# Reading side-chain swaps in a nanobody against Utp24

How do you cover a greasy patch that is fringed with charge? This site on Utp24, a 30S processome protein from Thermoproteota, sets hydrophobic helix and strand residues among lysines and glutamates. A binder has to fit the nonpolar surface while leaving the charged groups either water or a partner.

Our binder is a 125-residue nanobody. All structures and outcomes here are computed; nothing was made or measured.

Target sequence: MEAHRMGSDKIAKRTLVLLDSNALLQLYKGVHLFEDIESALESSPEYICPDAILNELEKLSVGKGEIMRAAKLALEIAREKCKTIVTGEESGDRALIKLAAYLSEKGERVLVATSDRELRRKLSILGIKTAYYRESQHRFEVEAKDVL

Starting nanobody: EVQLVESGGGLVEAGGSLRLSCVASGLTFSTYSMAWFRQVPGQEREFVSHITPEGEFTYYADSVKGRFTISRDNAKNAMYLQMNELKPDDTAVYYCAASTSERPLPTDAEDFDFWGQGTQVTVSS

Structure prediction before any mutation:
């Protein structure tokens, strides 16, 4: 992590991390989503949730069983940790892609936390890196560190 | 010279609605992120809502989410705040602000370079 001894890191850009619902749902399994990402980035990013992602979690939270419990936890944590951005998209995937592309074009360092392989492939085409849940490691891992 | 001029404030009963306008001059309006802030005497300025230059994305403070809607009309160099379901706690001077910041989602007052004079909104119980 950068030190303030030289004074130059006051203006360093923070990484913007967009959270997909499937990443947030892993919190119920005891996965340390935020700690894993922050450790991999060696920084404190800003977390962003498109409104469509919260809507997806809300729909799941009125169901039953394990998924309902996972969605309730995910929703509570997302409301506290995320800046919620209205994107005009109803689909979580389209909202994430639209917002990530916009931020990247503006020169921001953007990371999308998702384990959906198709979404990761679409983001890769746009040059946008992902953080994804690695089942064998029981943790989130970040694609190549040049995202920073 | 950049000028931002707010209008549409006034006195309204709780549960009522108001629409604020902000008209800009002296800048290329469509290249600026725009925001509304509000301030109660003796308190720090509070972020209300933000809209990106082409209206692609908007963001709301939790206290107004679902009740307020920000919009812009770049052809008229204008930004608006539709305020519904007004509460006494919404009483404040409302300011429009414009950002030259490269930050795409500015929410802190220090991220904004140009400010209007403000318009008073008073919500009676």

Numbering is sequential along each chain and follows no antibody scheme.

In the starting model, CDR2 lays F57 against target I85, T87, K98, L99 and Y102, and Y59 along target K83, T84 and I85. Binder T58 makes a backbone-to-backbone hydrogen bond with target V86, which framework Y60 also touches, and binder T52 meets target Y102. From CDR3, P104 contacts target L103, K106 and E108, while L105 rests on target I85 and L103.

Each mutant is built from and compared with the current lead, the best design so far.

## P104L

Does P104L weaken or strengthen predicted binding?

Result: It weakens it, and the starting design remains the lead.

Leucine at this CDR3 position keeps target L103 and reaches target Y102, but gives up proline's contacts with target K106 and E108. Elsewhere, binder T52, Y59 and L105 lose touch with target Y102, I85 and L103, respectively. The longer side chain may unsettle the surrounding fit.

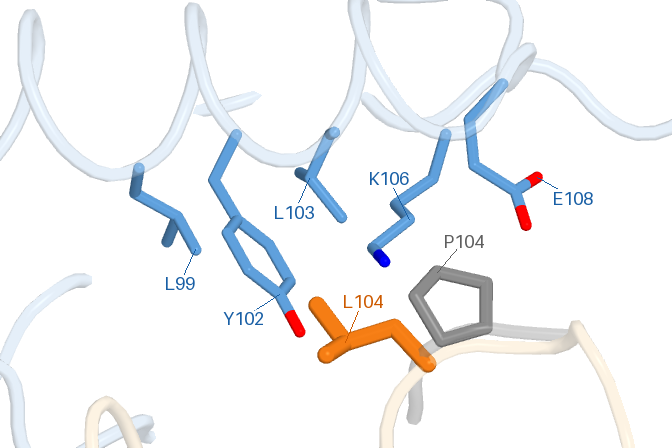
P104L near target L99, Y102, L103, K106 and E108, with the old side chain gray, the new one orange and target residues blue. Dashes in these pictures mark polar contacts in a single prediction; the description keeps to bonds found in a majority of the models.

## P104V

Would you regret ordering P104V, going by predicted binding?

Result: Not really; it is about unchanged, though the swap is not adopted.

Valine preserves proline's contacts with target L103, K106 and E108, adds target Y102, and hydrogen-bonds through its backbone to target E108. A compact residue seems to suit this spot, even if the added contacts bring no clear gain.

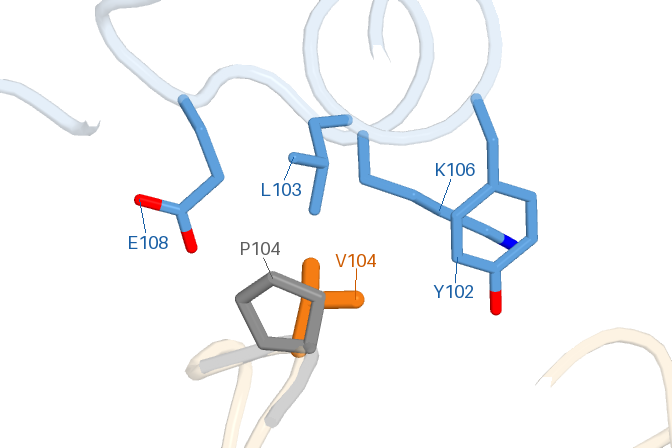
P104V beside target Y102, L103, K106 and E108.

## T31D, L105I and D111S

Is the modelled effect of T31D, L105I and D111S on affinity enhancing, neutral or detrimental?

Result: Strongly detrimental. The current lead stays.

In CDR3, isoleucine keeps leucine's contact with target I85 but loses target L103, perhaps because it branches closer to the backbone. Binder positions 31 in CDR1 and 111 in CDR3 have no lasting target contact before or after. The contacts hardly explain so large a drop, and no single swap can be blamed.

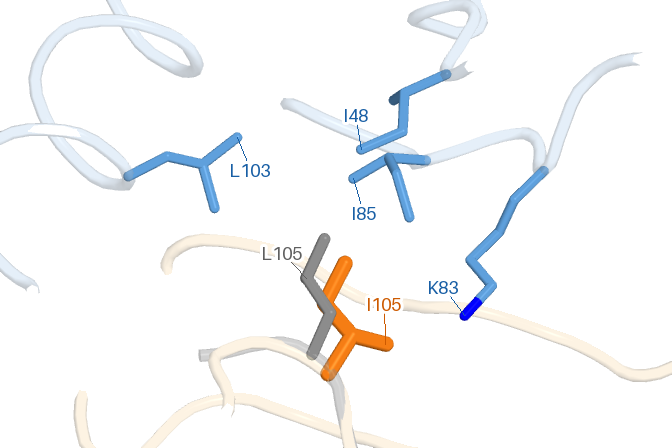
L105I among target I48, K83, I85 and L103.

## T52N, T58D and Y59L

Up, down or flat: where do T52N, T58D and Y59L send predicted binding?

Result: Far down, so none is kept.

Within CDR2, N52 adds a hydrogen bond to target Y102, and D58 keeps the backbone bond to target V86 while also leaning against it. L59, however, holds only target K83, losing T84 and I85. Removing tyrosine's broad ring from the strand is a plausible cause, although this mutant does not isolate it.

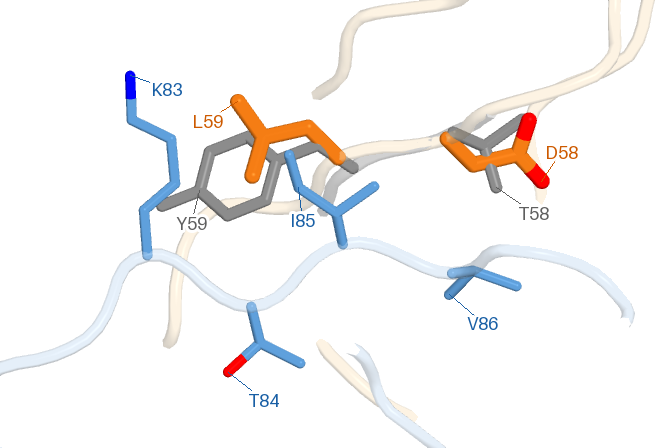
Y59L and T58D along target K83, T84, I85 and V86.

## T58Q

Is computed binding diminished in the T58Q mutant?

Result: No; it is enhanced, and this mutant becomes the current lead.

Glutamine retains the backbone hydrogen bond and now also nestles against target V86, while binder L105 loses contact with target L103. Glutamine's methylene groups may cover the valine without bringing a charge along. Aspartate made similar contact, but its companion swaps obscure its effect.

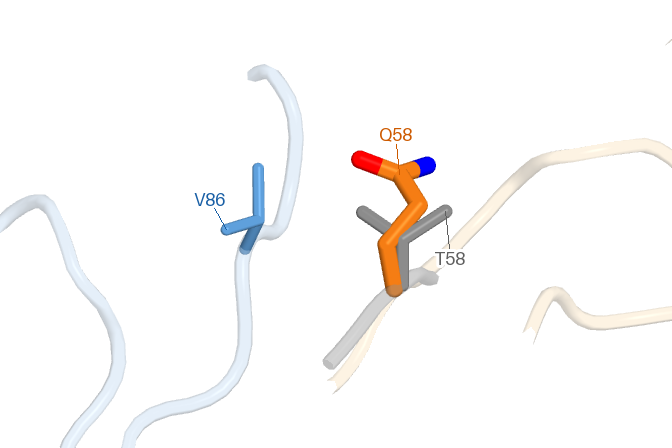
T58Q next to target V86.

## E102D, R103F and L105Y

Are E102D, R103F and L105Y together expected to weaken or strengthen binding?

Result: To weaken it. The T58Q design keeps the lead.

Binder E102 had grazed target K106 and E108, and binder R103 had grazed that same glutamate; neither replacement holds a steady contact. Y105 extends leucine's contact with target I85 to target E46, I48 and K83. Wider coverage at one CDR3 position evidently does not guarantee a better loop.

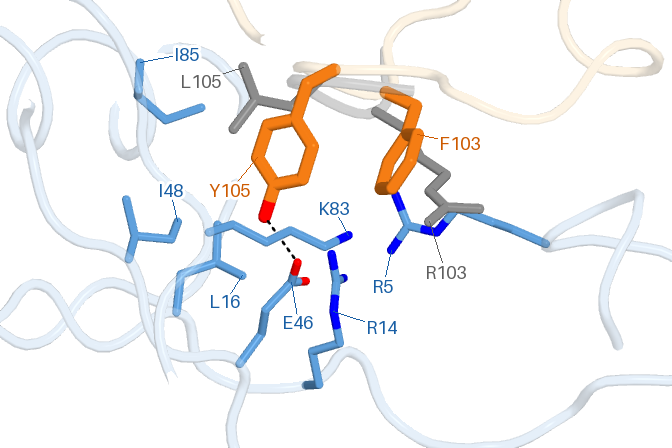
L105Y and R103F with target R5, R14, L16, E46, I48, K83 and I85.

## T52I

Is T52I an order you would regret?

Result: Probably; predicted binding gets worse, and threonine stays.

Both side chains rest against target Y102, and the mutant even gains a salt bridge from binder E56 to target K98. These contacts do not explain the loss. Threonine's smaller size or its hydroxyl may suit this part of CDR2 better.

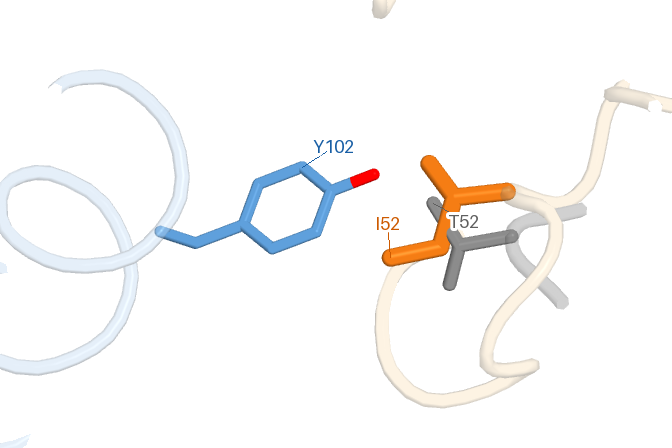
T52I beside target Y102.

## F57V, Q58E and Y59E

How would you classify F57V, Q58E and Y59E for predicted affinity: enhancing, neutral or detrimental?

Result: Severely detrimental. All three are discarded.

The mutant cannot be placed reliably on the target, so its contacts are unknown. In the current lead, F57 spans the target's strand and helix, Q58 holds target V86, and Y59 covers target K83 through I85. Removing both rings while adding two negative charges probably undermines this largely nonpolar contact.

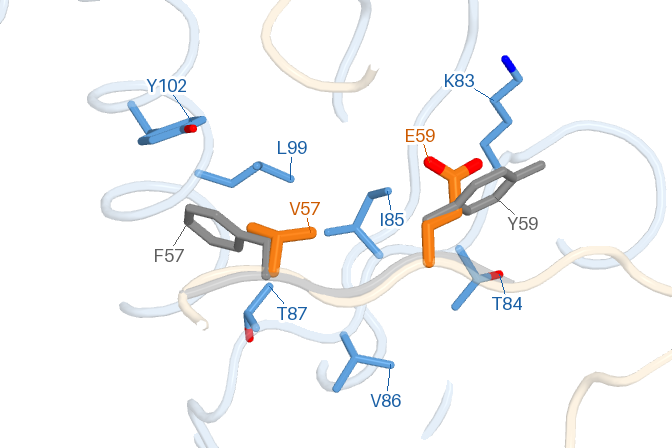
F57V and Y59E, laid onto the earlier design's pose, with target K83, T84, I85, V86, T87, L99 and Y102.

## T52I, E102G and T107I

Does modelled binding go up, down or stay flat with T52I, E102G and T107I?

Result: Sharply down, leaving the current lead in place.

Binder I52 still meets target Y102. In CDR3, G102 brushes target E108 but no longer K106, and I107 firms up a faint contact with target K83. Binder E54 gains a hydrogen bond to target Y102 and a salt bridge to target K106, while binder E56 pairs with target K98.

These gains leave the drop unexplained. T52I is unfavorable alone, and glycine may add a cost by loosening CDR3.

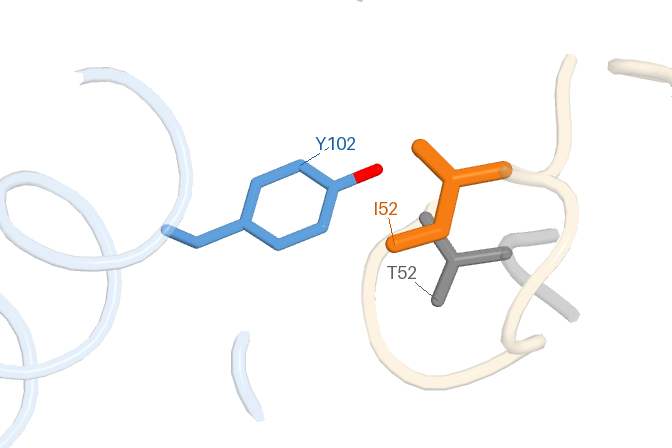
T52I shown with target Y102.

## Q58T, L105Y and D111E

Do Q58T, L105Y and D111E diminish predicted binding?

Result: No; they enhance it, and all three enter the current lead.

Binder position 58 returns to threonine, keeping only its backbone bond to target V86. Where leucine touched target I85, Y105 also covers target E46, I48 and K83 and hydrogen-bonds to that glutamate. Binder position 111 still makes no steady contact.

The pose shifts as well. Binder E102 gains a backbone hydrogen bond to target Y102 and contact with target K106, and binder R103 forms a salt bridge with target E108. Binder T52 leaves target Y102, and binder P104 leaves target E108.

Tyrosine's ring and hydroxyl plausibly suit this mixed surface. Yet L105Y also appeared in a losing mutant, so its value may depend on its neighbors.

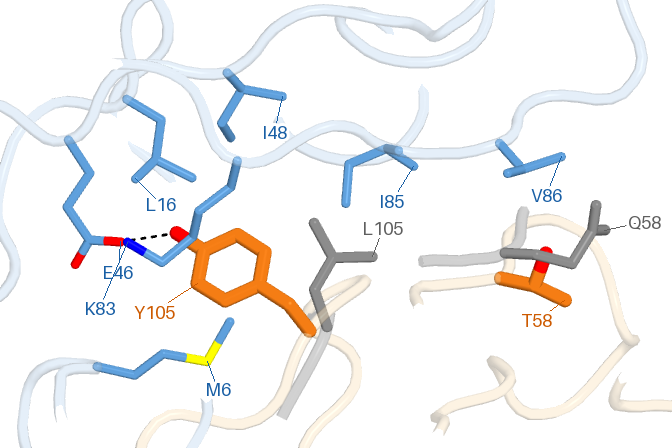
L105Y and Q58T with target M6, L16, E46, I48, K83, I85 and V86.

## T58V, R103Q and T107P

Do T58V, R103Q and T107P weaken or strengthen computed binding?

Result: Neither; it is roughly steady, and the current lead is retained.

V58 keeps the backbone bond to target V86, which needs no side-chain hydroxyl. Q103 loses the salt bridges that the lead's arginine makes with target E46 and E108, and binder position 107 has no lasting contact either way. The pose shifts, and binder Y105 lets go of target E46. Those polar contacts may be worth little once the cost of shedding water is paid, or the other swaps may compensate.

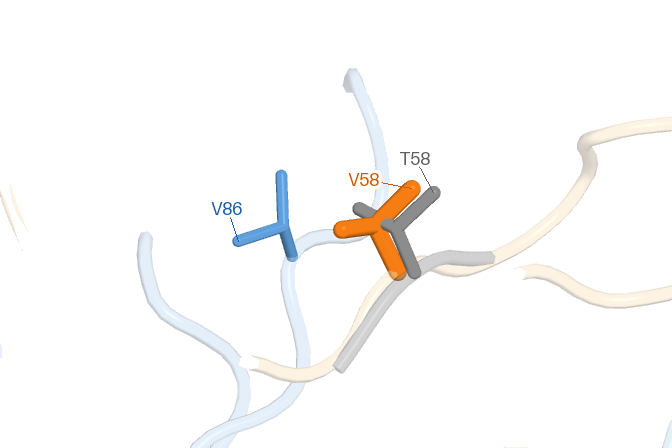
T58V beside target V86.

## E102V, R103Y and T107L

Would you be sorry to have ordered E102V, R103Y and T107L?

Result: Probably; predicted binding gets much worse, and none carries forward.

Binder V102 keeps the backbone bond to target Y102 and still touches target K106, but lacks glutamate's salt bridge to that lysine. Binder Y103 trades arginine's salt bridges for a hydrogen bond and packing with target E108. Binder L107, like threonine, makes no steady contact, and binder Y105 loses its hydrogen bond to target E46. Lost charge pairing and an awkward ring could both contribute.

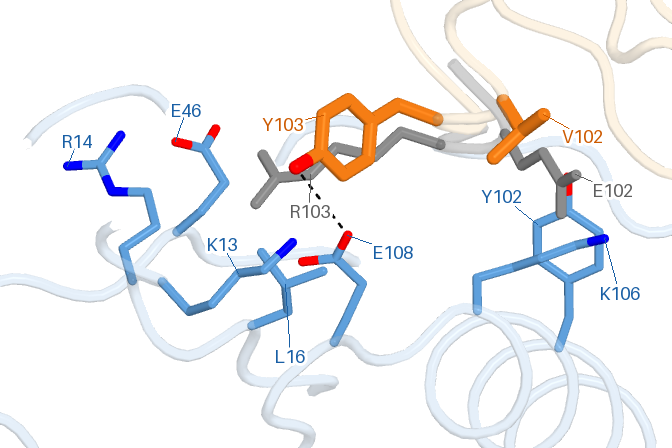
R103Y and E102V with target K13, R14, L16, E46, Y102, K106 and E108.

## R103F

Is R103F alone enhancing, neutral or detrimental to modelled affinity?

Result: Highly detrimental. Arginine stays.

Phenylalanine lies against target E108 in place of the salt bridges to target E46 and E108. The pose shifts, and binder P104 loses a contact it has in the lead, with target I85. Since a mutant carrying glutamine here holds steady, lost charge is probably not the whole story. A rigid, nonpolar ring seems a poor neighbor for these carboxylates.

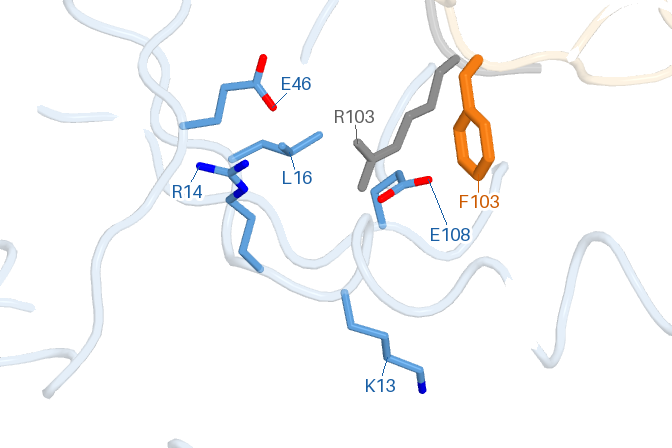
R103F near target K13, R14, L16, E46 and E108.

## P53R, A109E and F112P

Up, down or flat: how do P53R, A109E and F112P move predicted binding?

Result: Up. This mutant becomes the current lead.

In CDR2, P53 only skimmed target Y102, and R53 has no steady partner. CDR3 positions 109 and 112 have none before or after. The contact gained lies elsewhere, between binder R103 and target L16. Removing one proline and adding another could reshape the loops, but the contacts establish neither the cause nor which swap matters.

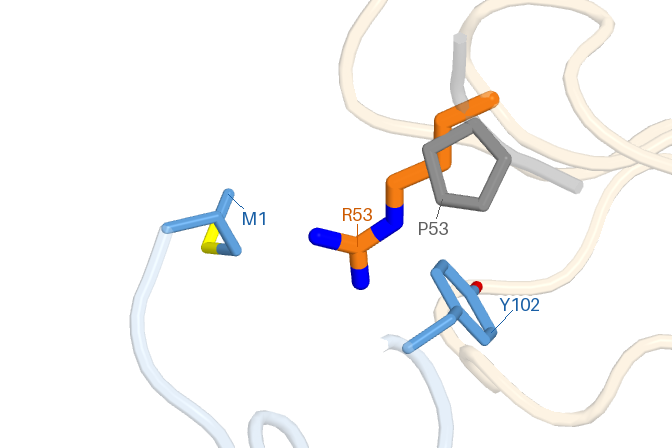
P53R with target M1 and Y102.

## E56Y, Y59L and Y105S

Is binding expected to diminish with E56Y, Y59L and Y105S?

Result: Yes, greatly. The current lead stands.

Binder Y56 grazes target V86 and T87 as glutamate did, but no longer K98 or Y102. L59 loses target I85, and S105 only skims target E46 and K83, giving up tyrosine's hydrogen bond and broad coverage.

In the shifted pose, binder E54 takes over from binder E102 in bonding to target Y102 and K106, and binder R103 hydrogen-bonds to the backbone of target R14. These polar gains apparently cannot replace the two rings around target I85, though the swaps are not tested separately.

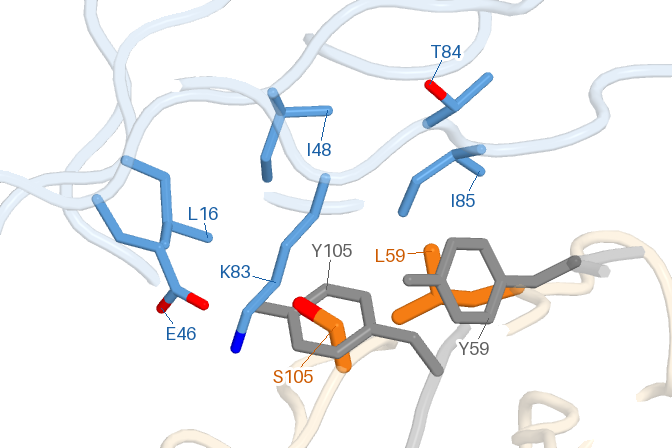
Y105S and Y59L with target L16, E46, I48, K83, T84 and I85.

## What this target wants

The best design overall comes from the P53R, A109E and F112P mutant, which also inherits L105Y and D111E. It is predicted to bind far better than the start, with a confidently modelled interface.

Final nanobody: EVQLVESGGGLVEAGGSLRLSCVASGLTFSTYSMAWFRQVPGQEREFVSHITREGEFTYYADSVKGRFTISRDNAKNAMYLQMNELKPDDTAVYYCAASTSERPYPTDEEEPDFWGQGTQVTVSS

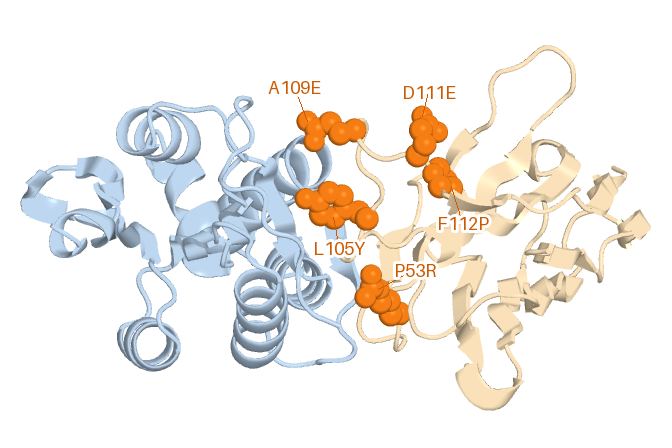
The final complex, with the target pale blue, the binder pale orange and side chains that differ from the start as orange spheres.

The predictions favor aromatic cover around target I85, supplied by binder F57, Y59 and Y105, although the evidence for each comes from combined swaps. Beside them, binder Y60 touches target V86 and position 58 bonds to its backbone. Threonine, glutamine and valine all appear acceptable at 58, with glutamine ahead of threonine in the only direct comparison.

At the charged fringe, the models favor binder E102 opposite target K106, and a flexible polar residue at binder 103 near target E46 and E108. Arginine pairs with both glutamates, while glutamine appears tolerable. Compact residues suit binder 104 (proline or valine) and 52 (threonine).

The predictions argue against rings at binder 103, leucine at 104, isoleucine at 52 and shrinking the aromatic residues. They also favor judging the whole interface, since an added salt bridge can accompany a loss and swaps with no steady target contact can bring a gain.